Interviewer: An arginine in a loop of this target, an archaeal GIY-YIG nuclease family protein, meets both chains of our antibody Fv.

The target sequence is: MEKDEIIKEIENRVNSAKEKKYTIWTIGITDNLKRRKKEHDNPKHWKDWKADTEEIARNVEKHFLDKRMKGDTGGGDTPNYVYIF

The starting Fv is: VH: EVQLVESGGGLVQPGGSLRLSCAASGFTSDIDYGHWVRQAPGKGLEWVASIFISLGLTSYADSVKGRFTISADTSKNTAYLQMNSLRAEDTAVYYCAREEFRISGLSYYPAGMDYWGQGTLVTVSS VL: DIQMTQSPSSLSASVGDRVTITCRASQSIYDRLAWYQQKPGKAPKLLIYSASTLQSGVPSRFSGSRSGTDFTLTISSLQPEDFATYYCQQIDDIPLTFGQGTKVEIK

Predicted starting complex, target first:
């Protein structure tokens, strides 16, 4: 997926929740969705998207950090998945 | 030691322009916000503008949108506030501030303006 | 916009008194609240972040608490150097609004 597609999907997900607030969500990037989801104890509201490039994933992450989402540590070797929870 | 030093304040006529600078030193992170916060004489604090320094993404209070522009030059460790079409109600002490991200467990997040400059006075008067 | 209603606007207290200042947010901000101290002619100084976490170097007589959208700054035993104006700020969403401030005067 391209940057603007993932951004719109995340905006739609946040705005469809009961609490329409970015600051309650955590955003991160990873090269391994199963490992990362397990590290967070399989969060109930997990959503993820595959970016076309690592650069796109990083830019989506930074966009939502600017909207004051929580960040997540780690990311793997060549992270091209974006996730929120 | 982290320091922020504002400069560029002064007396200006209504409709005029002024550029404030905020020179930063001692910061070790590139994941933070720069802010401008103002305080009119005898009044409370008012948030003016923010910049996410690494991305250059900006936000503004409604009272200054279209007139003020926040920017940063990371090569000089300096943030700026360009103020155009100044009005008497813009008279205030202008503080620059930095908001560094805090770490809690696996997460990190912005948590408040932990560094402030000394302030620079802007007076808009005929 | 999220409005922060701070009270009282001023208070007078003696050294050693327990002082309590409150802020109410117009909507949920979770723990996204900071408290600042400002002395005359000086920049604000961060005291508390995340509603209840004490900033490094701040004396332990300062504490913060949250109940829903109500936030409290407490000074357990007021000292002469605590004469200042105190501000809350929500940092949940732009605009990053401050309360009106509480001026604390030593009686």
């Amino acid at each position: 997926m391209e940057k603007d597609e993932i951004i719109k999907e995340i905006e739609n997900r946040v705005n469809s929740a009961k609490e329409k607030k970015y600051t309650i969500w955590t955003i991160g990037i990873t090269d391994n969705l199963k490992r990362r989801k397990k590290e967070h104890d399989n969060p109930k509201h997990w959503k993820d998207w595959k970016a076309d490039t690592e650069e796109i994933a990083r830019n989506v992450e930074k966009h939502f950090l600017d909207k004051r989402m929580k960040g997540d540590t780690g990311g793997g070797d060549t992270p091209n998945y974006v996730y929120i929870f | 030691e982290v320091q922020l030093v504002e400069s560029g304040g002064g007396l200006v006529q209504p409709g005029g322009s002024l550029r404030l600078s905020c020179a930063a030193s001692g910061f070790t992170s590139d994941i933070d916000y720069g802010h401008w916060v103002r305080q009119a004489p005898g009044k409370g604090l008012e948030w003016v503008a923010s910049i996410f320094i690494s991305l250059g993404l900006t936000s503004y209070a409604d009272s200054v949108k279209g007139r003020f522009t926040i920017s940063a030059d990371t090569s000089k460790n300096t943030a700026y506030l360009q103020m155009n079409s100044l009005r008497a109600e813009d008279t205030a002490v202008y503080y620059c501030a930095r908001e560094e991200f805090r770490i809690s467990g696996l997460s990190y997040y912005p948590a408040g303006m932990d560094y402030w400059g000394q302030g620079t006075l802007v007076t808009v008067s005929s | 916009d999220i409005q922060m209603t701070q009270s009282p606007s001023s208070l007078s207290a003696s050294v050693g008194d327990r002082v309590t200042i409150t802020c109410r947010a117009s909507q949920s901000i979770y723990d996204r609240l900071a408290w600042y101290q400002q002395k005359p002619g000086k920049a604000p100084k961060l005291l508390i972040y995340s509603a209840s976490t004490l900033q490094s170097g701040v004396p332990s007589r300062f504490s913060g608490s949250r109940s829903g959208t109500d936030f409290t700054l407490t000074i357990s035993s007021l000292q002469p150097e605590d004469f200042a104006t105190y501000y809350c700020q929500q940092i949940d969403d732009i605009p990053l609004t401050f309360g009106q401030g509480t001026k604390v005067e030593i009686k």

What surrounds that arginine?

Designer: Every structure and binding outcome here is a computational prediction, not a measurement. H: and L: mark the heavy and light chains, target residues have no prefix, and numbering is sequential along each chain.

The arginine, Arg68, forms a salt bridge with H:Glu99 and lies against H:Pro110 and L:Leu96. CDR-H1 and CDR-H2 cover the helix bearing Lys62, Leu65 and Asp66. CDR-H3 pairs its backbone with Gly71 and Thr73, while the light chain reaches Glu19, Lys21 and Thr23.

Interviewer: What does H:F101L + H:S107D do?

Designer: This variant is expected to be a weaker binder. In CDR-H3, H:Phe101 only grazes Leu65, as H:Ser107 does Thr26 and Gly71. The variant cannot be placed reliably, so contacts offer no explanation.

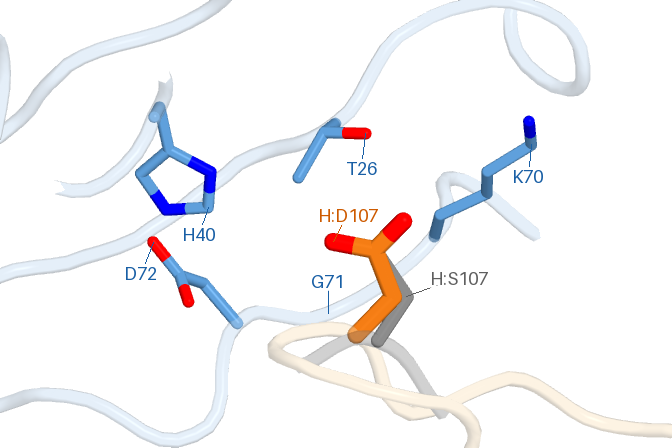
H:S107D is shown near Thr26, Lys70 and Gly71, with the old side chain gray, the new one orange and target residues blue. Dashes in these pictures mark polar contacts in a single prediction; the description keeps to bonds found in a majority of the models.

Interviewer: And H:Y33R + H:F52L + H:L106P + L:D92E?

Designer: A much weaker binder is expected, with no dependable pose. Originally, H:Tyr33 and H:Phe52 cover Asp66, L:Asp92 pairs with Lys21, and the H:Leu106 backbone hydrogen-bonds to Thr73. Proline lacks an amide hydrogen and might disrupt that bonding, but any of these replacements could be responsible.

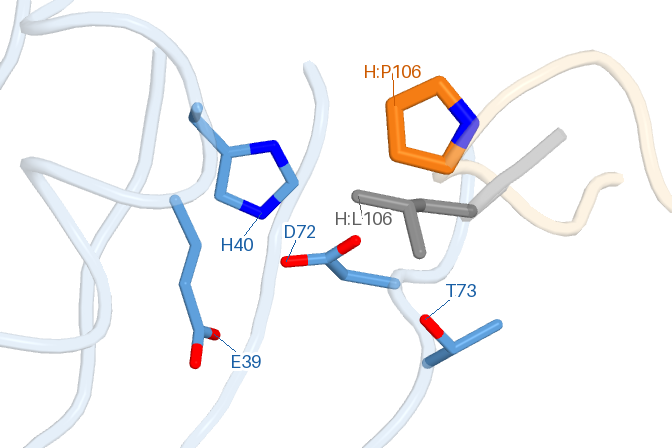
H:L106P is shown beside His40 and Thr73.

Interviewer: What about H:Y33F alone?

Designer: It is expected to be a much stronger binder and becomes the parent sequence, on which further replacements are made. In CDR-H1, tyrosine touches Asp66 and hydrogen-bonds to the backbone of Leu65 and Asp66. Phenylalanine gives up those bonds and rests against Asp66 and Arg68. Perhaps the hydroxyl costs more to strip of water than its bonds repay.

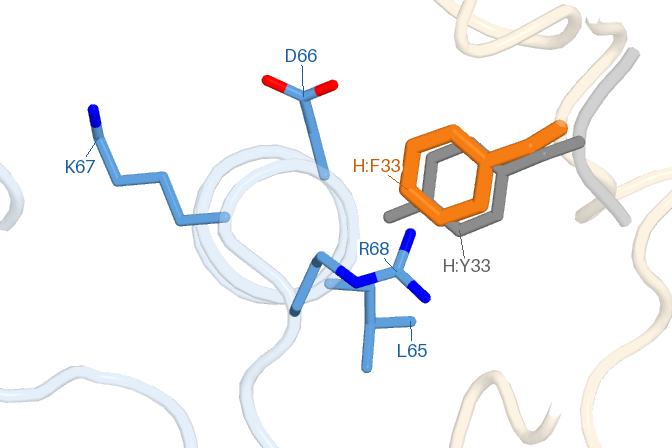
H:Y33F appears with Leu65, Asp66 and Arg68.

Interviewer: How does H:S54R + H:L106K compare with that?

Designer: We expect a weaker binder. H:Ser54 skims Lys62, whereas arginine finds no lasting partner. H:Lys106 keeps leucine's contacts with His40 and Thr73 and adds a hydrogen bond to the Glu39 backbone. The added positive charges, neither in a salt bridge with the target, may outweigh that bond.

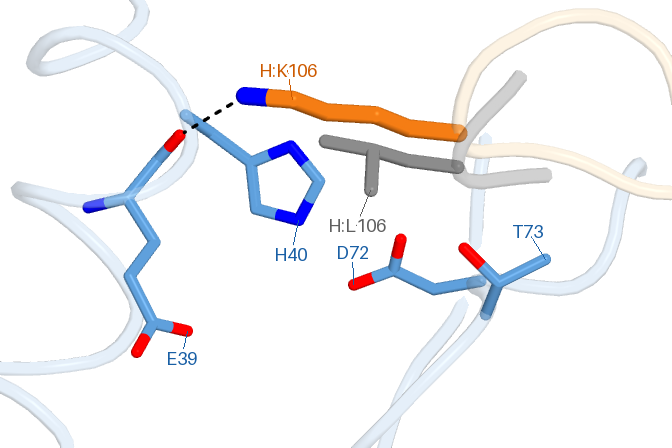
H:L106K is drawn with Glu39, His40 and Thr73.

Interviewer: What happens with H:F52Y + H:L55K + H:Y108D + H:Y109F?

Designer: That is expected to be a far weaker binder, and its placement is uncertain. In the parent sequence, H:Phe52 and H:Leu55 cover the helix, H:Tyr108 spans Leu65 and Gly71 through Thr73, and H:Tyr109 meets Lys70. Lysine near Lys62, or aspartate near Glu61, could introduce repulsion.

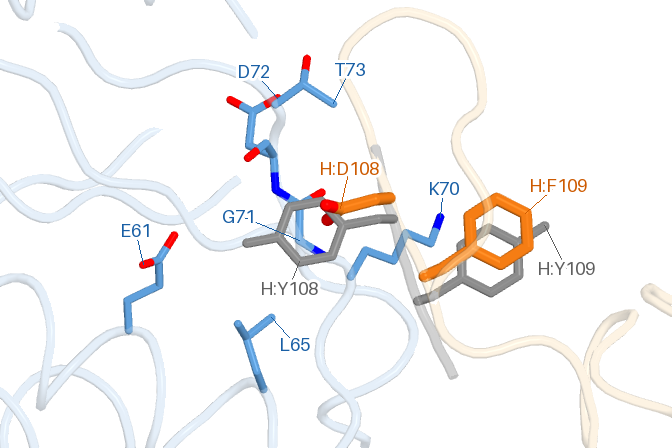
H:Y108D + H:Y109F is shown with Glu61, Leu65, Lys70 and Gly71.

Interviewer: And H:F52Y + H:F101L + H:S107T + L:R32W?

Designer: The expectation is a much weaker binder. H:Thr107 gains packing against Thr26, and L:Trp32 lies against Thr23 and Lys70, removing a like-charge pairing. However, H:Tyr52 loses Lys62 and Asp66, H:Phe33 loses Asp66, and both H:Leu101 and H:Tyr108 come away from Leu65. I infer that the new contacts cannot compensate for uncovering the helix.

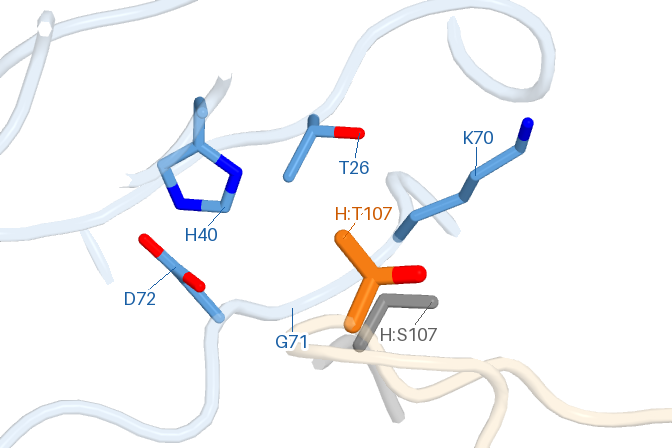
H:S107T appears near Thr26, Lys70 and Gly71.

Interviewer: How does H:S54A + H:L57T + H:Y108I + H:Y109F fare?

Designer: It is expected to be a stronger binder, and all four replacements enter the parent sequence. In CDR-H2, H:Thr57 retains leucine's packing against Asp66 and adds a hydrogen bond, as suits a hydroxyl beside a carboxylate. H:Ile108 loses tyrosine's bond to Glu61 and much of its packing, but keeps the backbone pairing with Gly71. H:Ala54 and H:Phe109 behave like their predecessors. The threonine is a plausible contributor, though no variant isolates it.

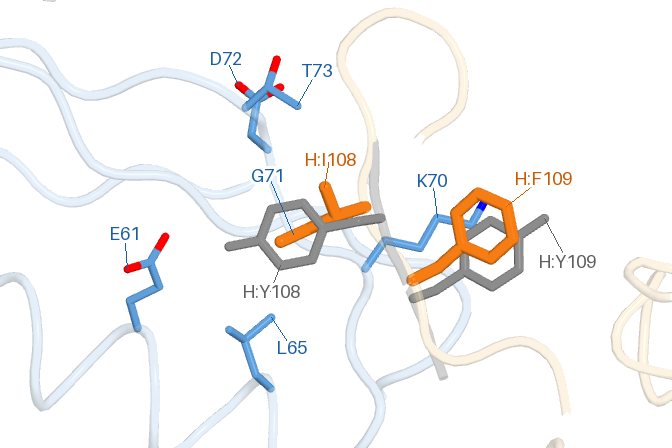
H:Y108I + H:Y109F is drawn with Glu61, Leu65, Lys70 and Gly71.

Interviewer: What about H:E99L + H:L106Y?

Designer: A far weaker binder is expected, without a trustworthy pose. Leucine cannot reproduce the salt bridge from H:Glu99 to Arg68, which is a likely cost. The bulkier residue at H:106, where leucine meets Glu39 and His40, arrives with it, so this variant cannot separate their effects.

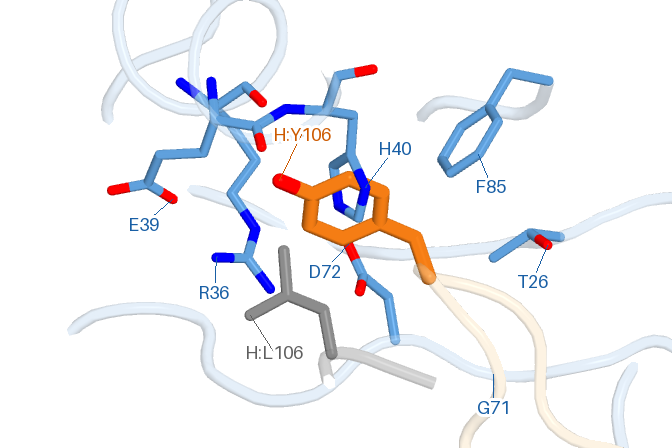
H:L106Y is overlaid on the parent sequence's pose, near Glu39 and His40.

Interviewer: And H:S107I + L:I91V?

Designer: This pair is expected to give a stronger binder and is carried forward. H:Ser107 only brushes Gly71 through Thr73, whereas isoleucine lies against Lys70, probably using the hydrocarbon part of that side chain. Neighboring H:Ile108 gains contact with Thr73. In CDR-L3, L:Val91 preserves the backbone hydrogen bond to Arg68, and L:Asp92 settles against Thr23.

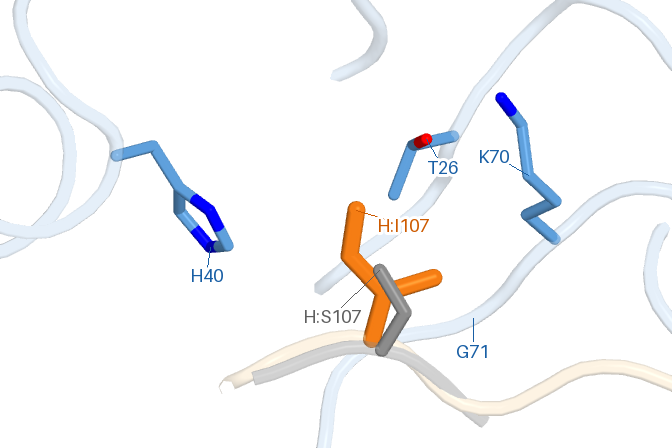
H:S107I is shown with Thr26, Lys70 and Gly71.

Interviewer: What does H:I107N do there?

Designer: It is expected to be a weaker binder. Asparagine leaves Lys70 and scarcely reaches Thr26 and Gly71, while H:Ile108 loses Thr73. This single replacement supports the idea that nonpolar packing is useful at H:107.

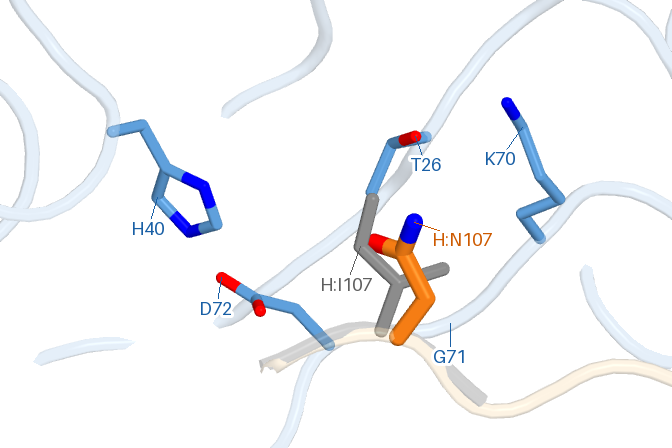
H:I107N appears with Thr26, Lys70 and Gly71.

Interviewer: How about H:L55Y + H:F109E?

Designer: Here we expect a weaker binder. H:Leu55 touches Lys62 and Asp66, while tyrosine touches Lys62 and His63 and bonds to the Asn59 backbone. H:Glu109, like phenylalanine, hardly engages Lys70. Elsewhere, H:Asp30 gains a salt bridge with Lys62, but packing against Thr73 and Thr23 diminishes, and L:Arg32 now sits near the like-charged Arg68. These mixed changes identify no clear cause.

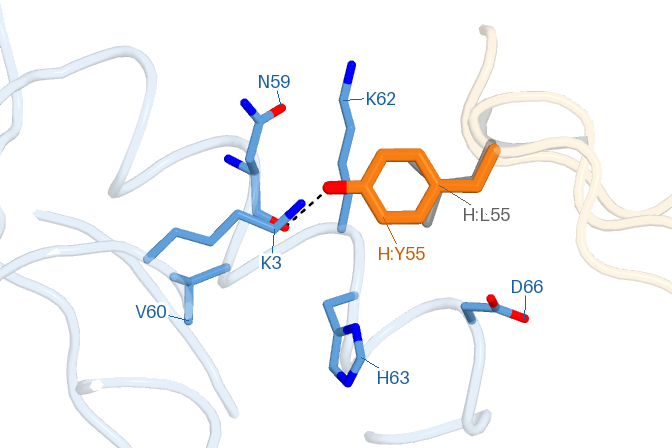
H:L55Y is drawn beside Asn59, Lys62, His63 and Asp66.

Interviewer: What comes of the charge reversal L:R32E?

Designer: It is expected to be a comparable binder, so the parent sequence stays. In CDR-L1, arginine bonds to the Thr23 backbone but sits near the positive Lys70. Glutamate forms a salt bridge with Lys70 and touches Thr23 without that hydrogen bond. The gain and loss may cancel.

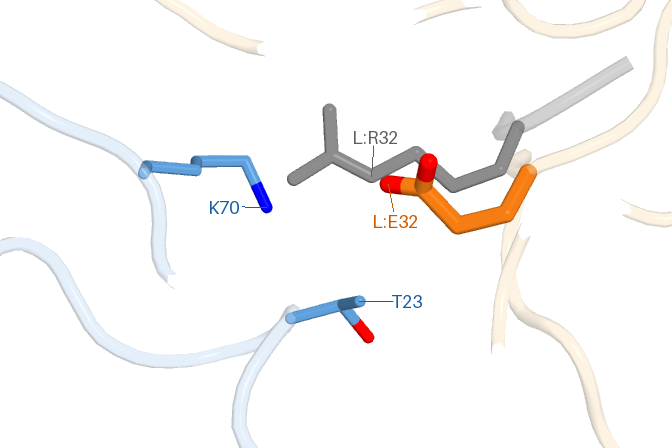
L:R32E is shown with Thr23 and Lys70.

Interviewer: And H:L106Y + L:Y30F?

Designer: Expected binding is about the same, and neither replacement is kept. H:Tyr106 loses Glu39 but retains His40 and the backbone bonds to Thr73. L:Phe30 exchanges a hydrogen bond to Glu19 for packing. Since tyrosine seems tolerated at H:106, H:E99L becomes the likelier cause of the loss when those two are combined.

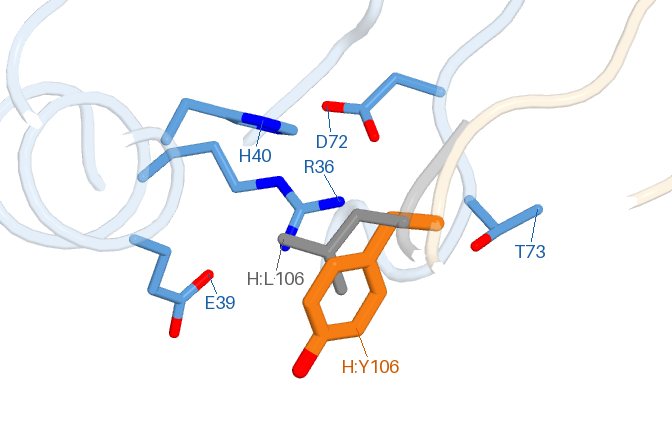
H:L106Y appears beside Glu39, His40 and Thr73.

Interviewer: What happens with H:F33Y + H:G105A + H:L106W + L:D92K?

Designer: This is expected to be a much weaker binder, with no reliable arrangement on the target. It restores the hydroxyl disfavored at H:33 and puts a positive charge where L:Asp92 pairs with Lys21. Both are plausible costs, as is added bulk at H:105 and H:106 near Thr73.

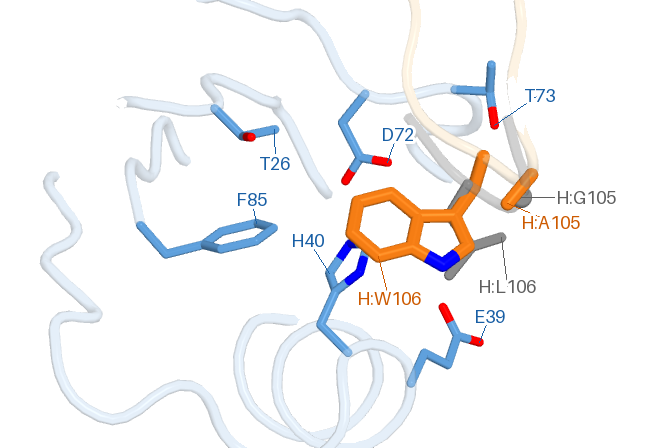
H:G105A + H:L106W is drawn with Glu39, His40 and Thr73.

Interviewer: What about L:Q27H?

Designer: A binder of similar strength is expected, leaving the parent sequence unchanged. Glutamine only skirts Lys21, and histidine makes no persistent contact, so this edge of CDR-L1 seems to contribute little.

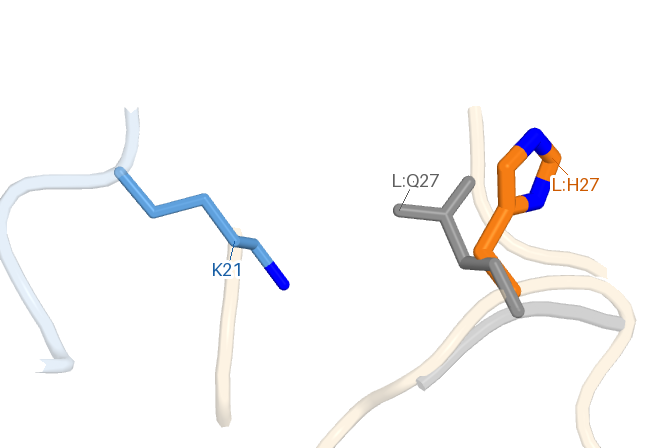
L:Q27H is shown with Lys21.

Interviewer: How does H:F33Y + H:L106K + L:D92W + L:L96D compare?

Designer: We expect a far weaker binder, and its contacts cannot be assigned. Tryptophan removes the charge that pairs with Lys21, while aspartate removes the leucine surface against Arg68. Both heavy-chain replacements also occur in other designs predicted to be weaker, so the blame remains undivided.

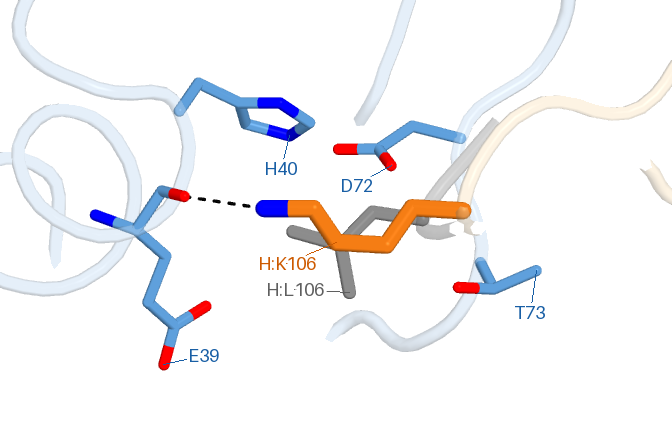
H:L106K appears near Glu39, His40 and Thr73.

Interviewer: And H:F52Y + H:E99D + H:P110Y + L:V91I?

Designer: That variant is expected to be a much weaker binder. H:Tyr52 still covers Leu65 and Asp66, but Arg68 loses its salt bridge to H:99, its packing against H:110 and its backbone bond from L:91. Aspartate keeps the charge yet may be too short, and tyrosine may not fit where proline sits. Isoleucine at L:91 makes that bond in the starting design, so it is unlikely to explain the disruption alone.

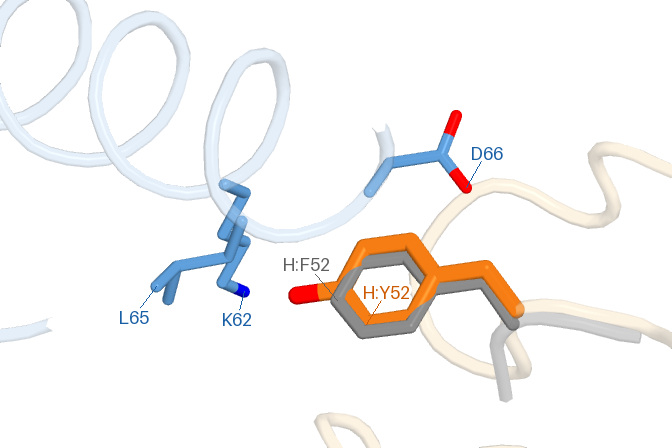
H:F52Y is drawn with Lys62, Leu65 and Asp66.

Interviewer: Which design comes out best overall?

Designer: The one carrying H:Y33F + H:S54A + H:L57T + H:S107I + H:Y108I + H:Y109F + L:I91V. It is expected to be a much stronger binder than the start, and its interface is predicted with confidence.

Its sequence is: VH: EVQLVESGGGLVQPGGSLRLSCAASGFTSDIDFGHWVRQAPGKGLEWVASIFIALGTTSYADSVKGRFTISADTSKNTAYLQMNSLRAEDTAVYYCAREEFRISGLIIFPAGMDYWGQGTLVTVSS VL: DIQMTQSPSSLSASVGDRVTITCRASQSIYDRLAWYQQKPGKAPKLLIYSASTLQSGVPSRFSGSRSGTDFTLTISSLQPEDFATYYCQQVDDIPLTFGQGTKVEIK

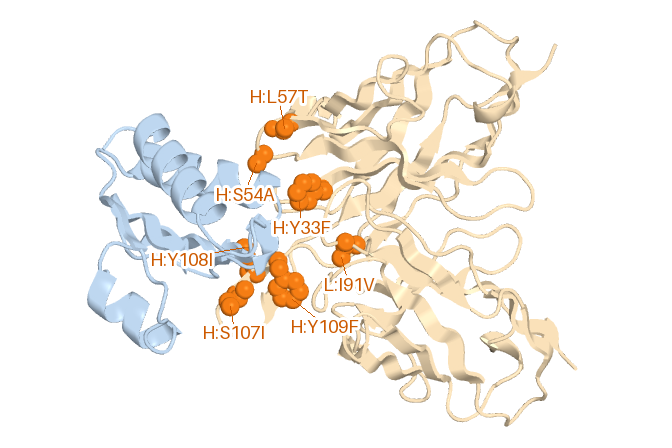
The whole final complex shows the target in pale blue, the binder in pale orange and side chains that differ from the start as orange spheres.

Interviewer: What does this target want from a binder?

Designer: The predictions favor surrounding Arg68 with glutamate at H:99, proline at H:110, leucine at L:96 and the backbone of L:91. Over the neighboring helix, the clearest preference is phenylalanine rather than tyrosine at H:33. H:Phe52, H:Leu55 and H:Phe101 supply further nonpolar cover, and H:Thr57 offers Asp66 a hydrogen bond.

Along Lys70 through Thr73, they favor backbone pairing from H:106 and H:108, with some latitude in those side chains, and nonpolar isoleucine over asparagine at H:107. On the light chain, they favor keeping L:Asp92 opposite Lys21.

They argue against loosening the hold on Arg68, uncovering Leu65 and Asp66, or adding charges from H:106 through H:109, although that evidence, like the case for L:Asp92, comes from combined replacements. An extra hydrogen bond or salt bridge is not enough by itself to predict a stronger binder.